Side-chain swaps in a minibinder against an AbiEii toxin

The target was the nucleotidyl transferase AbiEii toxin of a type IV toxin-antitoxin system from Bacteroidota, or possibly one domain of it: MPWIEFPFEVKSNWFEGKTIIRTYDINELLGTKLRALYQRSTGRDLFDLDYSRLNHKLEIPTIIDCFYEYMSVSVGKPPTKKEFLLNMEEKENNPDFTGDMEALLRPEIKYDQNAAFEWLKNEIVEKL

The starting design was a minibinder of 66 residues: NEDEDKEIELIISFEVEDGGLPLLSVNFVFVFKKKYRKKALKEIDELVKYIKDDPIAFLVDLINQQ

Backbone model:
């Protein structure tokens, strides 16, 4: 996969740091995030997807293609649409998933987890 | 005799993988004054740990800030 470069700078009271980060484009990164969302029970995974779609115009077919590639490498067979939907419904009802974000939320970030699940189901899972 | 305002340059390079596949590569150059060494090294270590612990979250945050 071709990679891209991001200049990145961090400054604090104690130091200054500079780098060029080499990584992949957002749609490819979200493909592996979708794999992580399916394979583990971490509310941050859904948040990252939802936050990205609110800030970028996503290329959903690319995300899905990368998801299938990552699933094939990791477990050999990607889930069906029905299997993914059942997985998401389990997470919606799992306090370990739904309560996971409370410790991580910055006060200025508004996150509606139910809306994030609805978006994911309608715009990504329905296209699997 | 010692110059507490002397600037120290620290180079940290690493690559992070996800599922055995390369995900990101960085070559940081950090600069700090000798008098801030302990606080600077602590915060630099915390930053590097944050990137290594959840590299996709870091990248998503970075990209969304652009």
């Amino acid at each position: 996969m071709p990679w891209i470069e991001f200049p990145f700078e961090v400054k604090s009271n104690w130091f200054e740091g500079k780098t060029i980060i080499r990584t992949y484009d957002i749609n490819e990164l979200l493909g592996t995030k979708l794999r992580a969302l399916y394979q583990r029970s971490t509310g941050r995974d859904l948040f990252d997807l939802d936050y990205s779609r609110l800030n970028h115009k996503l290329e959903i077919p690319t995300i899905i293609d990368c998801f299938y590639e990552y699933m094939s490498v990791s477990v050999g067979k990607p889930p069906t649409k029905k299997e993914f939907l059942l997985n998401m419904e389990e997470k919606e009802n799992n306090p370990d998933f739904t309560g996971d974000m409370e410790a991580l939320l910055r006060p200025e970030i508004k996150y509606d987890q139910n809306a994030a699940f609805e978006w994911l189901k309608n715009e990504i899972v329905e296209k699997l | 005799n010692e110059d507490e305002d002397k600037e120290i340059e620290l180079i940290i390079s690493f690559e992070v993988e996800d599922g055995g596949l390369p995900l990101l590569s960085v070559n940081f150059v950090f600069v700090f004054k000798k008098k801030y060494r302990k606080k600077a090294l602590k915060e630099i270590d915390e930053l590097v740990k944050y990137i290594k612990d959840d590299p996709i979250a870091f990248l998503v945050d970075l990209i969304n800030q652009q």

The site combined a strand edge, an aromatic loop and a helical surface. The binder's second strand ran along the target from Glu16 to Tyr24. Its first helix covered the target's loop residues Trp14 and Phe15, and its second helix lay against target residues including Phe6, Phe8, Ile21 and Leu29.

Nothing was measured in a laboratory: the structures and the effect of every swap were computed predictions. Each step made one swap in the current lead, the best binder so far, and was judged against it.

The first step, p.Val31Thr in the second strand, was predicted to be neutral and was not kept. Both residues hydrogen-bonded to target Glu16 backbone to backbone, an interaction that needs no particular side chain. Elsewhere, binder Ala40 came away from target Phe15 and binder Asp61 lost its salt bridge to target Arg44, at no evident cost.

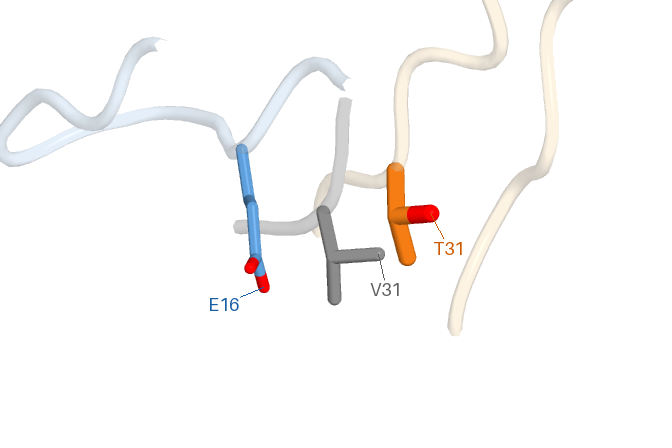
The p.Val31Thr swap beside target Glu16, with the old side chain in gray, the new one in orange and the target in blue. Here and below, any dashes link polar atoms that lie close in one sampled model; the text follows the consensus of the predictions, so the two can differ.

Nearby on that strand, p.Val29Pro gave a predicted gain and entered the current lead. Valine had made a backbone hydrogen bond with target Lys18, whereas proline, which has no amide hydrogen, only grazed that stretch. However, binder Val26, Phe28 and Leu62 gained packing against target Thr19, Gly17 and Ile21, respectively, while binder Phe30 left Gly17. Proline restricts the backbone and may have favored a strand shape that seated these other residues better.

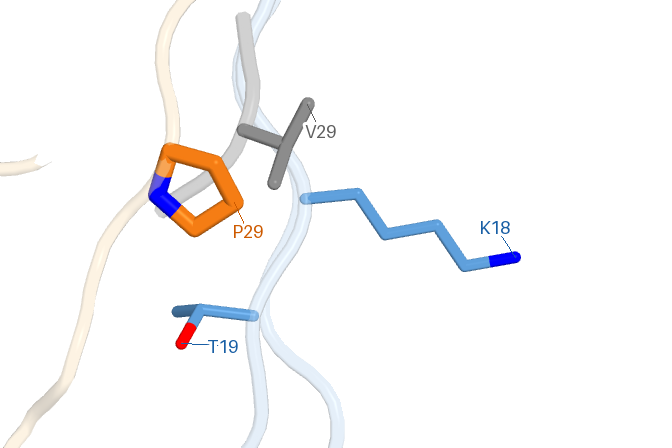
The p.Val29Pro swap with target Lys18 and Thr19.

In the first strand, p.Glu17Asp was predicted to be tolerated, and the current lead stayed as it was. The swap shortened the side chain while keeping its charge, and neither version held a stable contact with the target.

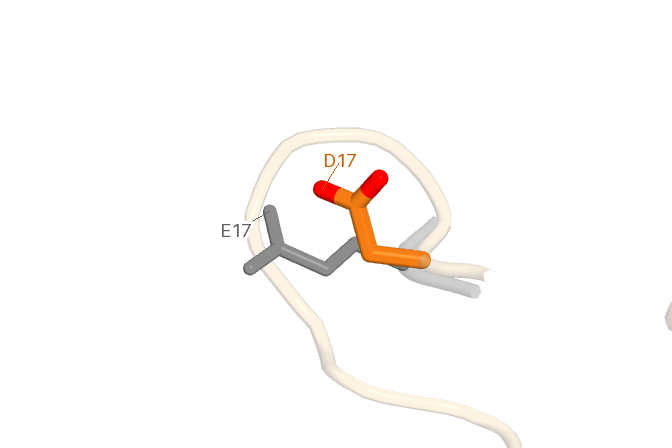
The p.Glu17Asp swap, with no target residue near enough to draw.

The next step tried p.Val31Thr with Pro29 in place, and predicted affinity was about the same. The backbone bond to target Glu16 survived, although the one between binder Ser25 and target Arg22 was lost. Valine stayed.

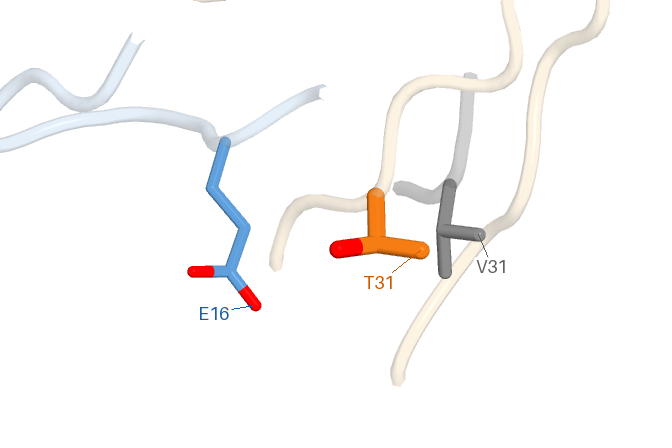
The p.Val31Thr swap next to target Glu16.

In the second helix, p.Leu59Val was predicted to be deleterious and was dropped. Leucine had rested against target Thr23 and Leu29, and so did valine, so the partners alone did not explain the result. Valine is shorter and less suited to a helix, and it may have filled the space less well. Binder Val26 also lost its packing with target Thr19, and a new salt bridge from binder Asp54 to target Lys33 did not make up the difference.

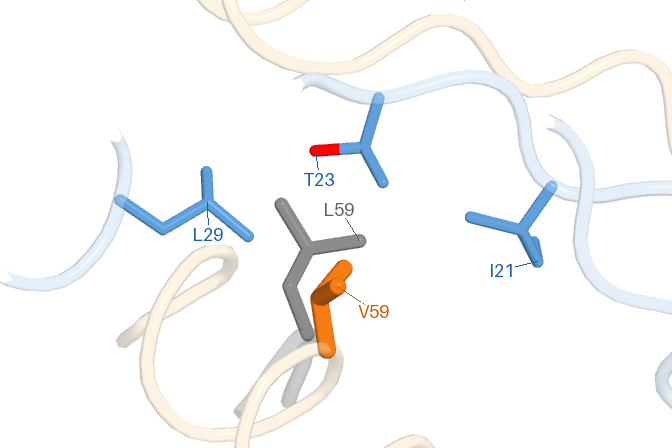
The p.Leu59Val swap among target Ile21, Thr23 and Leu29.

A turn earlier in that helix, p.Ile56Arg brought a large predicted loss and was rejected. Isoleucine had lain against target Thr32 and Lys33. Arginine kept that packing and added a hydrogen bond to Thr32, but it put a positive charge near target Arg35, and binder Asp54 lost a salt bridge to target Arg40. Repulsion in this basic patch probably outweighed the added bond.

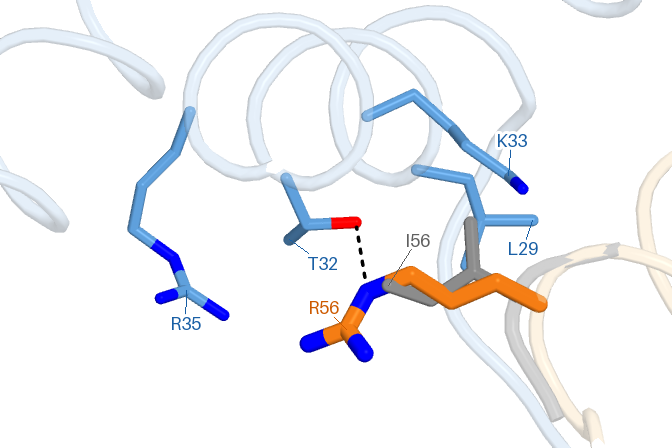
The p.Ile56Arg swap with target Leu29, Thr32, Lys33 and Arg35.

Back on the second strand, p.Val31His was predicted to be neutral and was not adopted. Histidine made the same backbone bond to target Glu16 as valine and threonine. With such different side chains faring alike, this position appeared to contribute mainly through its backbone.

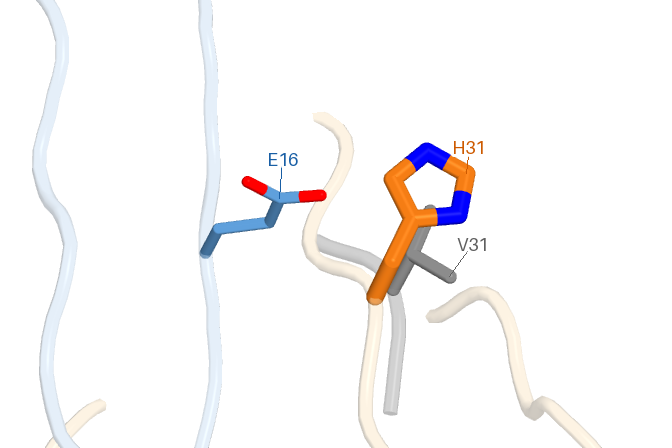
The p.Val31His swap alongside target Glu16.

Near the end of the second helix, p.Gln65Asp left predicted affinity essentially unchanged. Glutamine had only brushed target Arg106. An acid might have paired with that arginine, but aspartate found no lasting partner, and glutamine was retained.

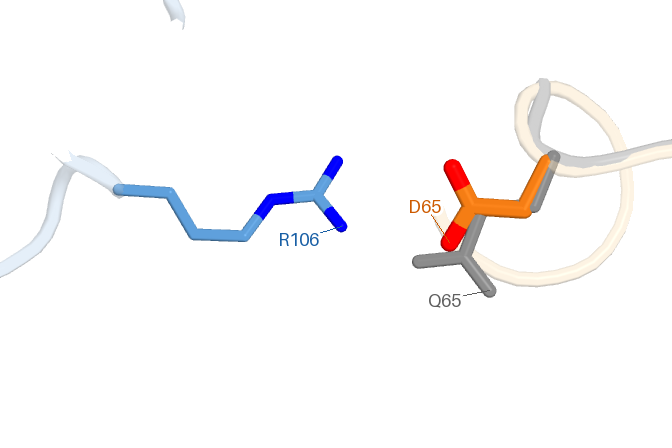
The p.Gln65Asp swap and target Arg106.

With p.Leu24Tyr, in the second strand, predicted affinity was lower, and the swap was discarded. Leucine had made glancing contact with target Trp3, Arg22 and Thr23. Tyrosine settled against Arg22, but the backbone hydrogen bonds from binder Pro22, Leu23 and Ser25 to target Tyr24, Thr23 and Arg22 all disappeared. Accommodating the ring seemed to have pried this end of the strand from its partner.

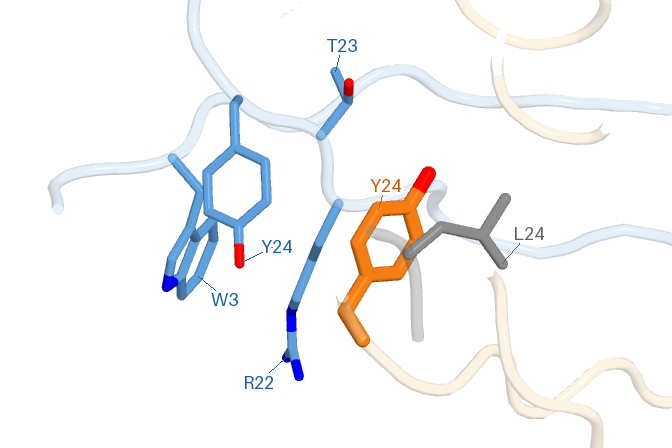
The p.Leu24Tyr swap with target Trp3, Arg22, Thr23 and Tyr24.

In the first helix, p.Ala40Gly was predicted to be damaging, so alanine stayed. Its methyl group had nestled against target Trp14 and Phe15, which glycine hardly reached, and binder Val26 also lost contact with target Ile21. The swap probably left a gap beside the rings, and glycine's flexibility may have weakened the helix too.

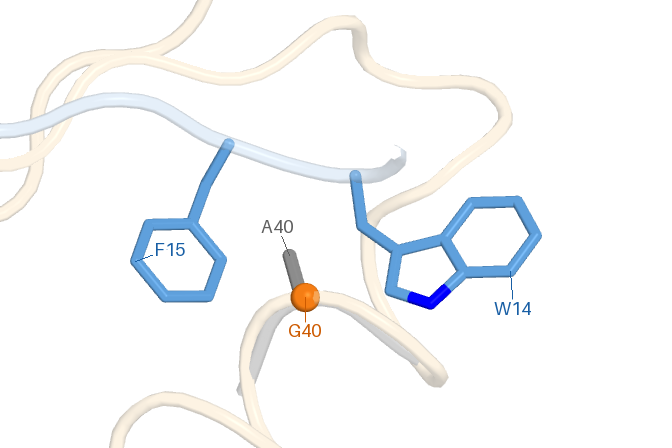
The p.Ala40Gly swap beside target Trp14 and Phe15.

Next door, p.Lys39Glu was predicted to be tolerated, without displacing the current lead. Both residues leaned on target Trp14. Since reversing the charge mattered little, that contact probably relied on the hydrocarbon stretch the two side chains share.

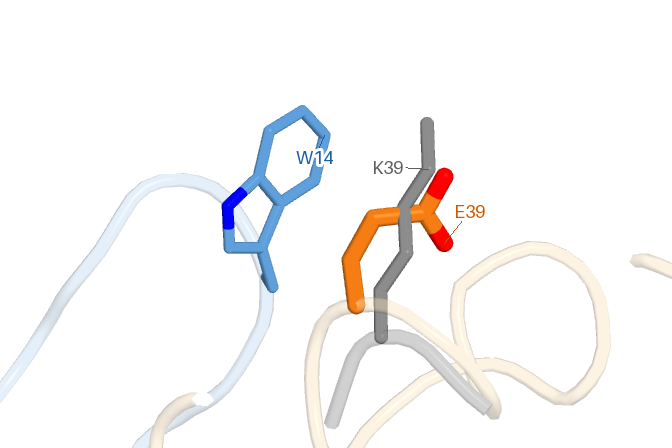
The p.Lys39Glu swap beside target Trp14.

The prediction for p.Phe32Met, in the second strand, was neutral, and phenylalanine remained. Methionine took over its packing against target Phe15, suggesting that a flexible hydrophobic chain could serve here about as well as an aromatic ring.

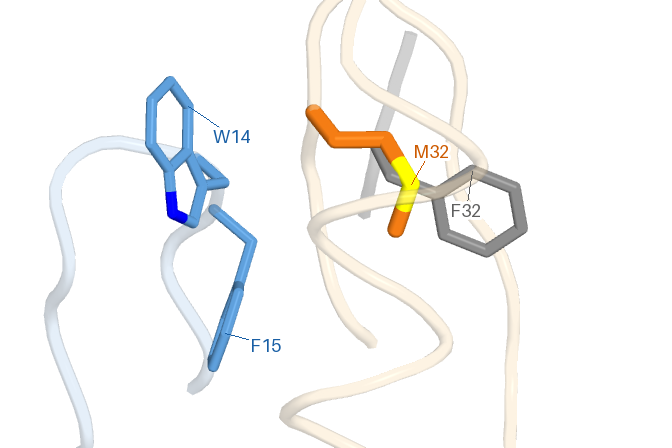
The p.Phe32Met swap with target Trp14 and Phe15.

In the second helix, p.Asp61Glu produced neither a predicted gain nor a loss and was set aside. Aspartate in the current lead scarcely reached target Arg44, while the longer glutamate formed a salt bridge with it. That pairing may have been worth little, or it may have been offset as binder Ser25 and Val26 lost contacts with target Arg22 and Thr19.

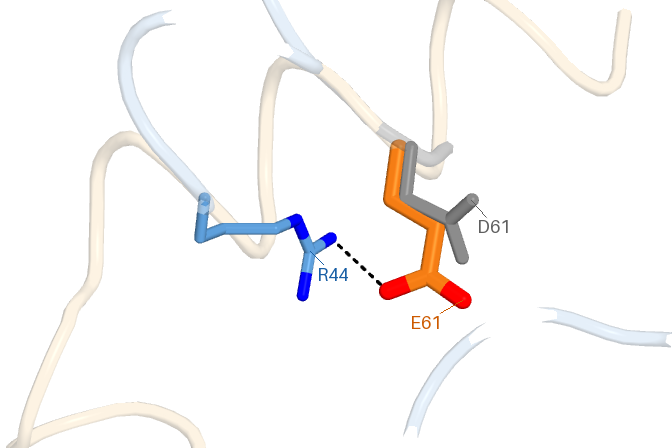
The p.Asp61Glu swap and target Arg44.

The following step, p.Pro29Asn in the second strand, was a predicted loss, and proline was kept. Asparagine restored the backbone bond to target Lys18 that proline lacked. Yet binder Val26 and Leu62 came off target Ile21, and binder Gln66 came off target Phe6, though some packing appeared at target Trp3 and Gly17. Valine and asparagine both made the bond and both fared worse than proline, which suggested that the wider fit mattered more.

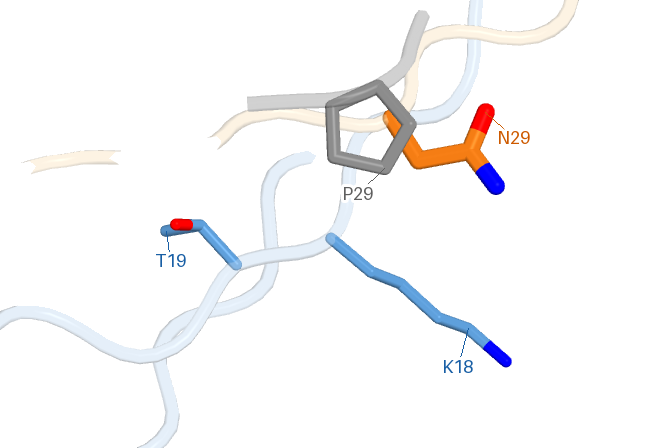
The p.Pro29Asn swap with target Lys18 and Thr19.

Predicted affinity fell with p.Leu59Phe in the second helix, and the swap was not kept. Phenylalanine met target Thr23 and Leu29 as leucine had, but binder Pro22 lost its backbone bond to target Tyr24, and binder Val26 left target Thr19. With both a smaller and a larger residue doing worse, this spot appeared to select for leucine's size and shape.

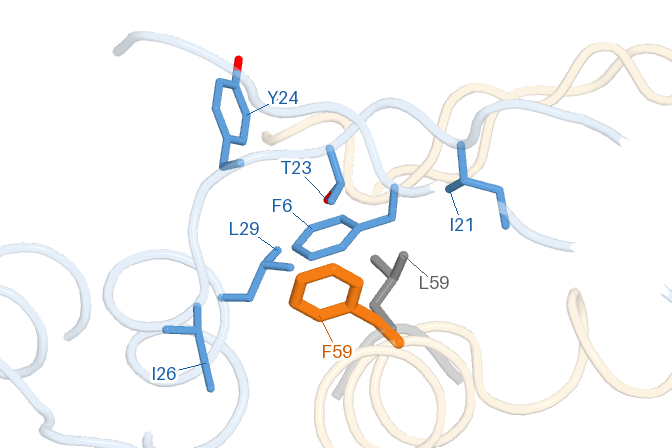
The p.Leu59Phe swap among target Phe6, Ile21, Thr23, Tyr24, Ile26 and Leu29.

Early in the second strand, p.Leu23Lys was predicted to be neutral and left the current lead in place. Leucine's backbone bond to target Thr23 was lost, as was binder Ser25's to target Arg22, and lysine merely skimmed target Trp3 and Tyr24. New packing, including binder Pro22 against target Tyr24 and binder Ile56 against target Leu29, may have compensated.

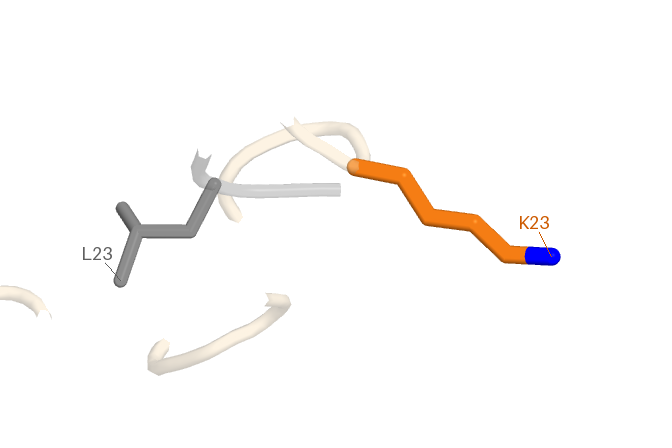
The p.Leu23Lys swap, with the old binder overlaid on the new pose and no target residue near enough to draw.

In the second helix, p.Ala57Lys was predicted to be advantageous and was carried forward with Pro29. Alanine had made a backbone hydrogen bond to target Arg44, whereas lysine lay against target Tyr51 and Ile109, probably helped by its long hydrocarbon stem. Binder Asp18 traded its salt bridge with target Arg35 for bridges with Lys33 and Arg40, while nearing the like-charged target Asp45. Binder Pro22 and Asp54 lost their bonds to target Tyr24 and Arg40. The benefit may therefore have come from a shift of the whole binder as well as from local packing.

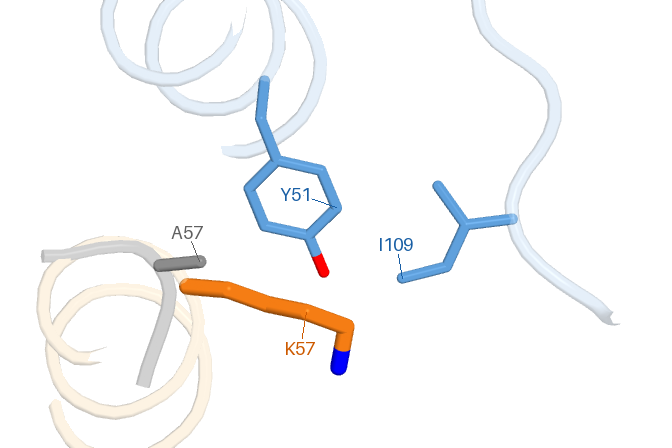
The p.Ala57Lys swap with target Tyr51 and Ile109, the old binder overlaid on the new pose.

On this background, p.Glu17Asp in the first strand was predicted to be beneficial and joined the current lead. Neither acid held a stable target contact, so direct interactions did not explain why a previously neutral swap now helped. Elsewhere, binder Ile56 and Asp61 gained packing with target Lys33 and Tyr51, and binder Asn64 lost its hydrogen bond to target His56. The effect may have been indirect and dependent on the pose adopted with Lys57.

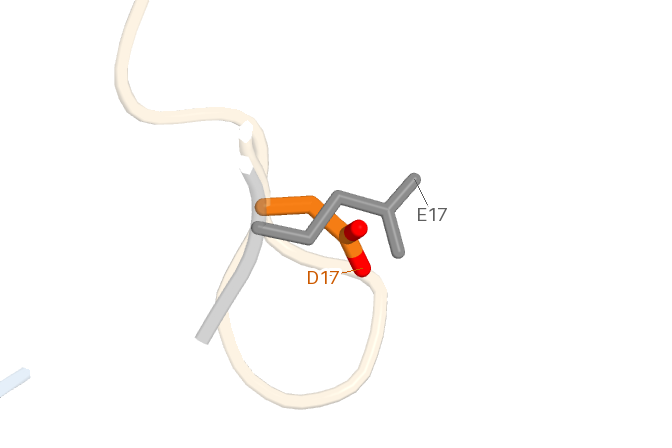
The p.Glu17Asp swap, with no target residue within drawing distance.

That design was the best overall, combining p.Val29Pro, p.Ala57Lys and p.Glu17Asp for a large predicted gain over the start and a confidently modelled interface. Its sequence was: NEDEDKEIELIISFEVDDGGLPLLSVNFPFVFKKKYRKKALKEIDELVKYIKDDPIKFLVDLINQQ

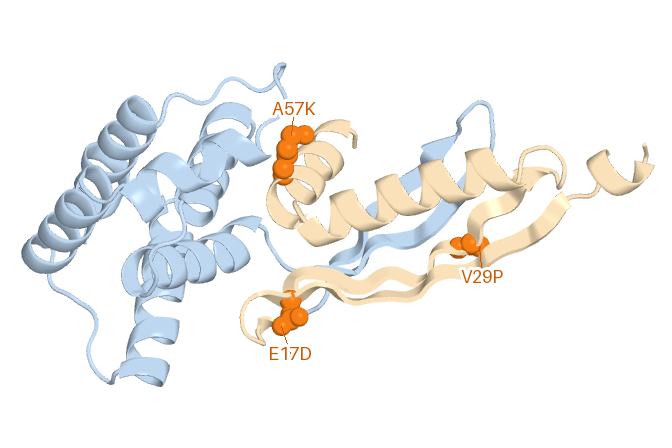
The whole final complex, with the target in pale blue, the binder in pale orange and the side chains that differ from the start as orange spheres.

Taken together, the predictions favored a binder strand paired along the target's edge, with binder positions 23, 25, 27 and 31 making backbone hydrogen bonds to target Thr23, Arg22, Thr19 and Glu16. Hydrophobic binder residues Val26 and Phe28 packed alongside, and proline was preferred at 29 even at the price of a hydrogen bond. Around target Trp14 and Phe15, the favored binder placed Phe30, Phe32, Tyr36, Ala40 and Ile44, with its Glu43 hydrogen-bonding to target Ser12 and Trp14.

In the binder's second helix, the predictions favored isoleucine over arginine at 56, a long lysine at 57 reaching target Tyr51, and leucine at 59. Binder Phe58, Val60, Leu62 and Ile63 supplied further hydrophobic packing, though they were never varied. Binder positions 23, 31, 32, 39, 61 and 65 tolerated the swaps tried, and aspartate at 17 helped only once Lys57 was present. The binder changes to avoid, by these predictions, were a positive charge at 56 near target Arg35, a smaller or bulkier residue at 59, glycine at 40, and a large ring at 24 that disturbed the strand pairing.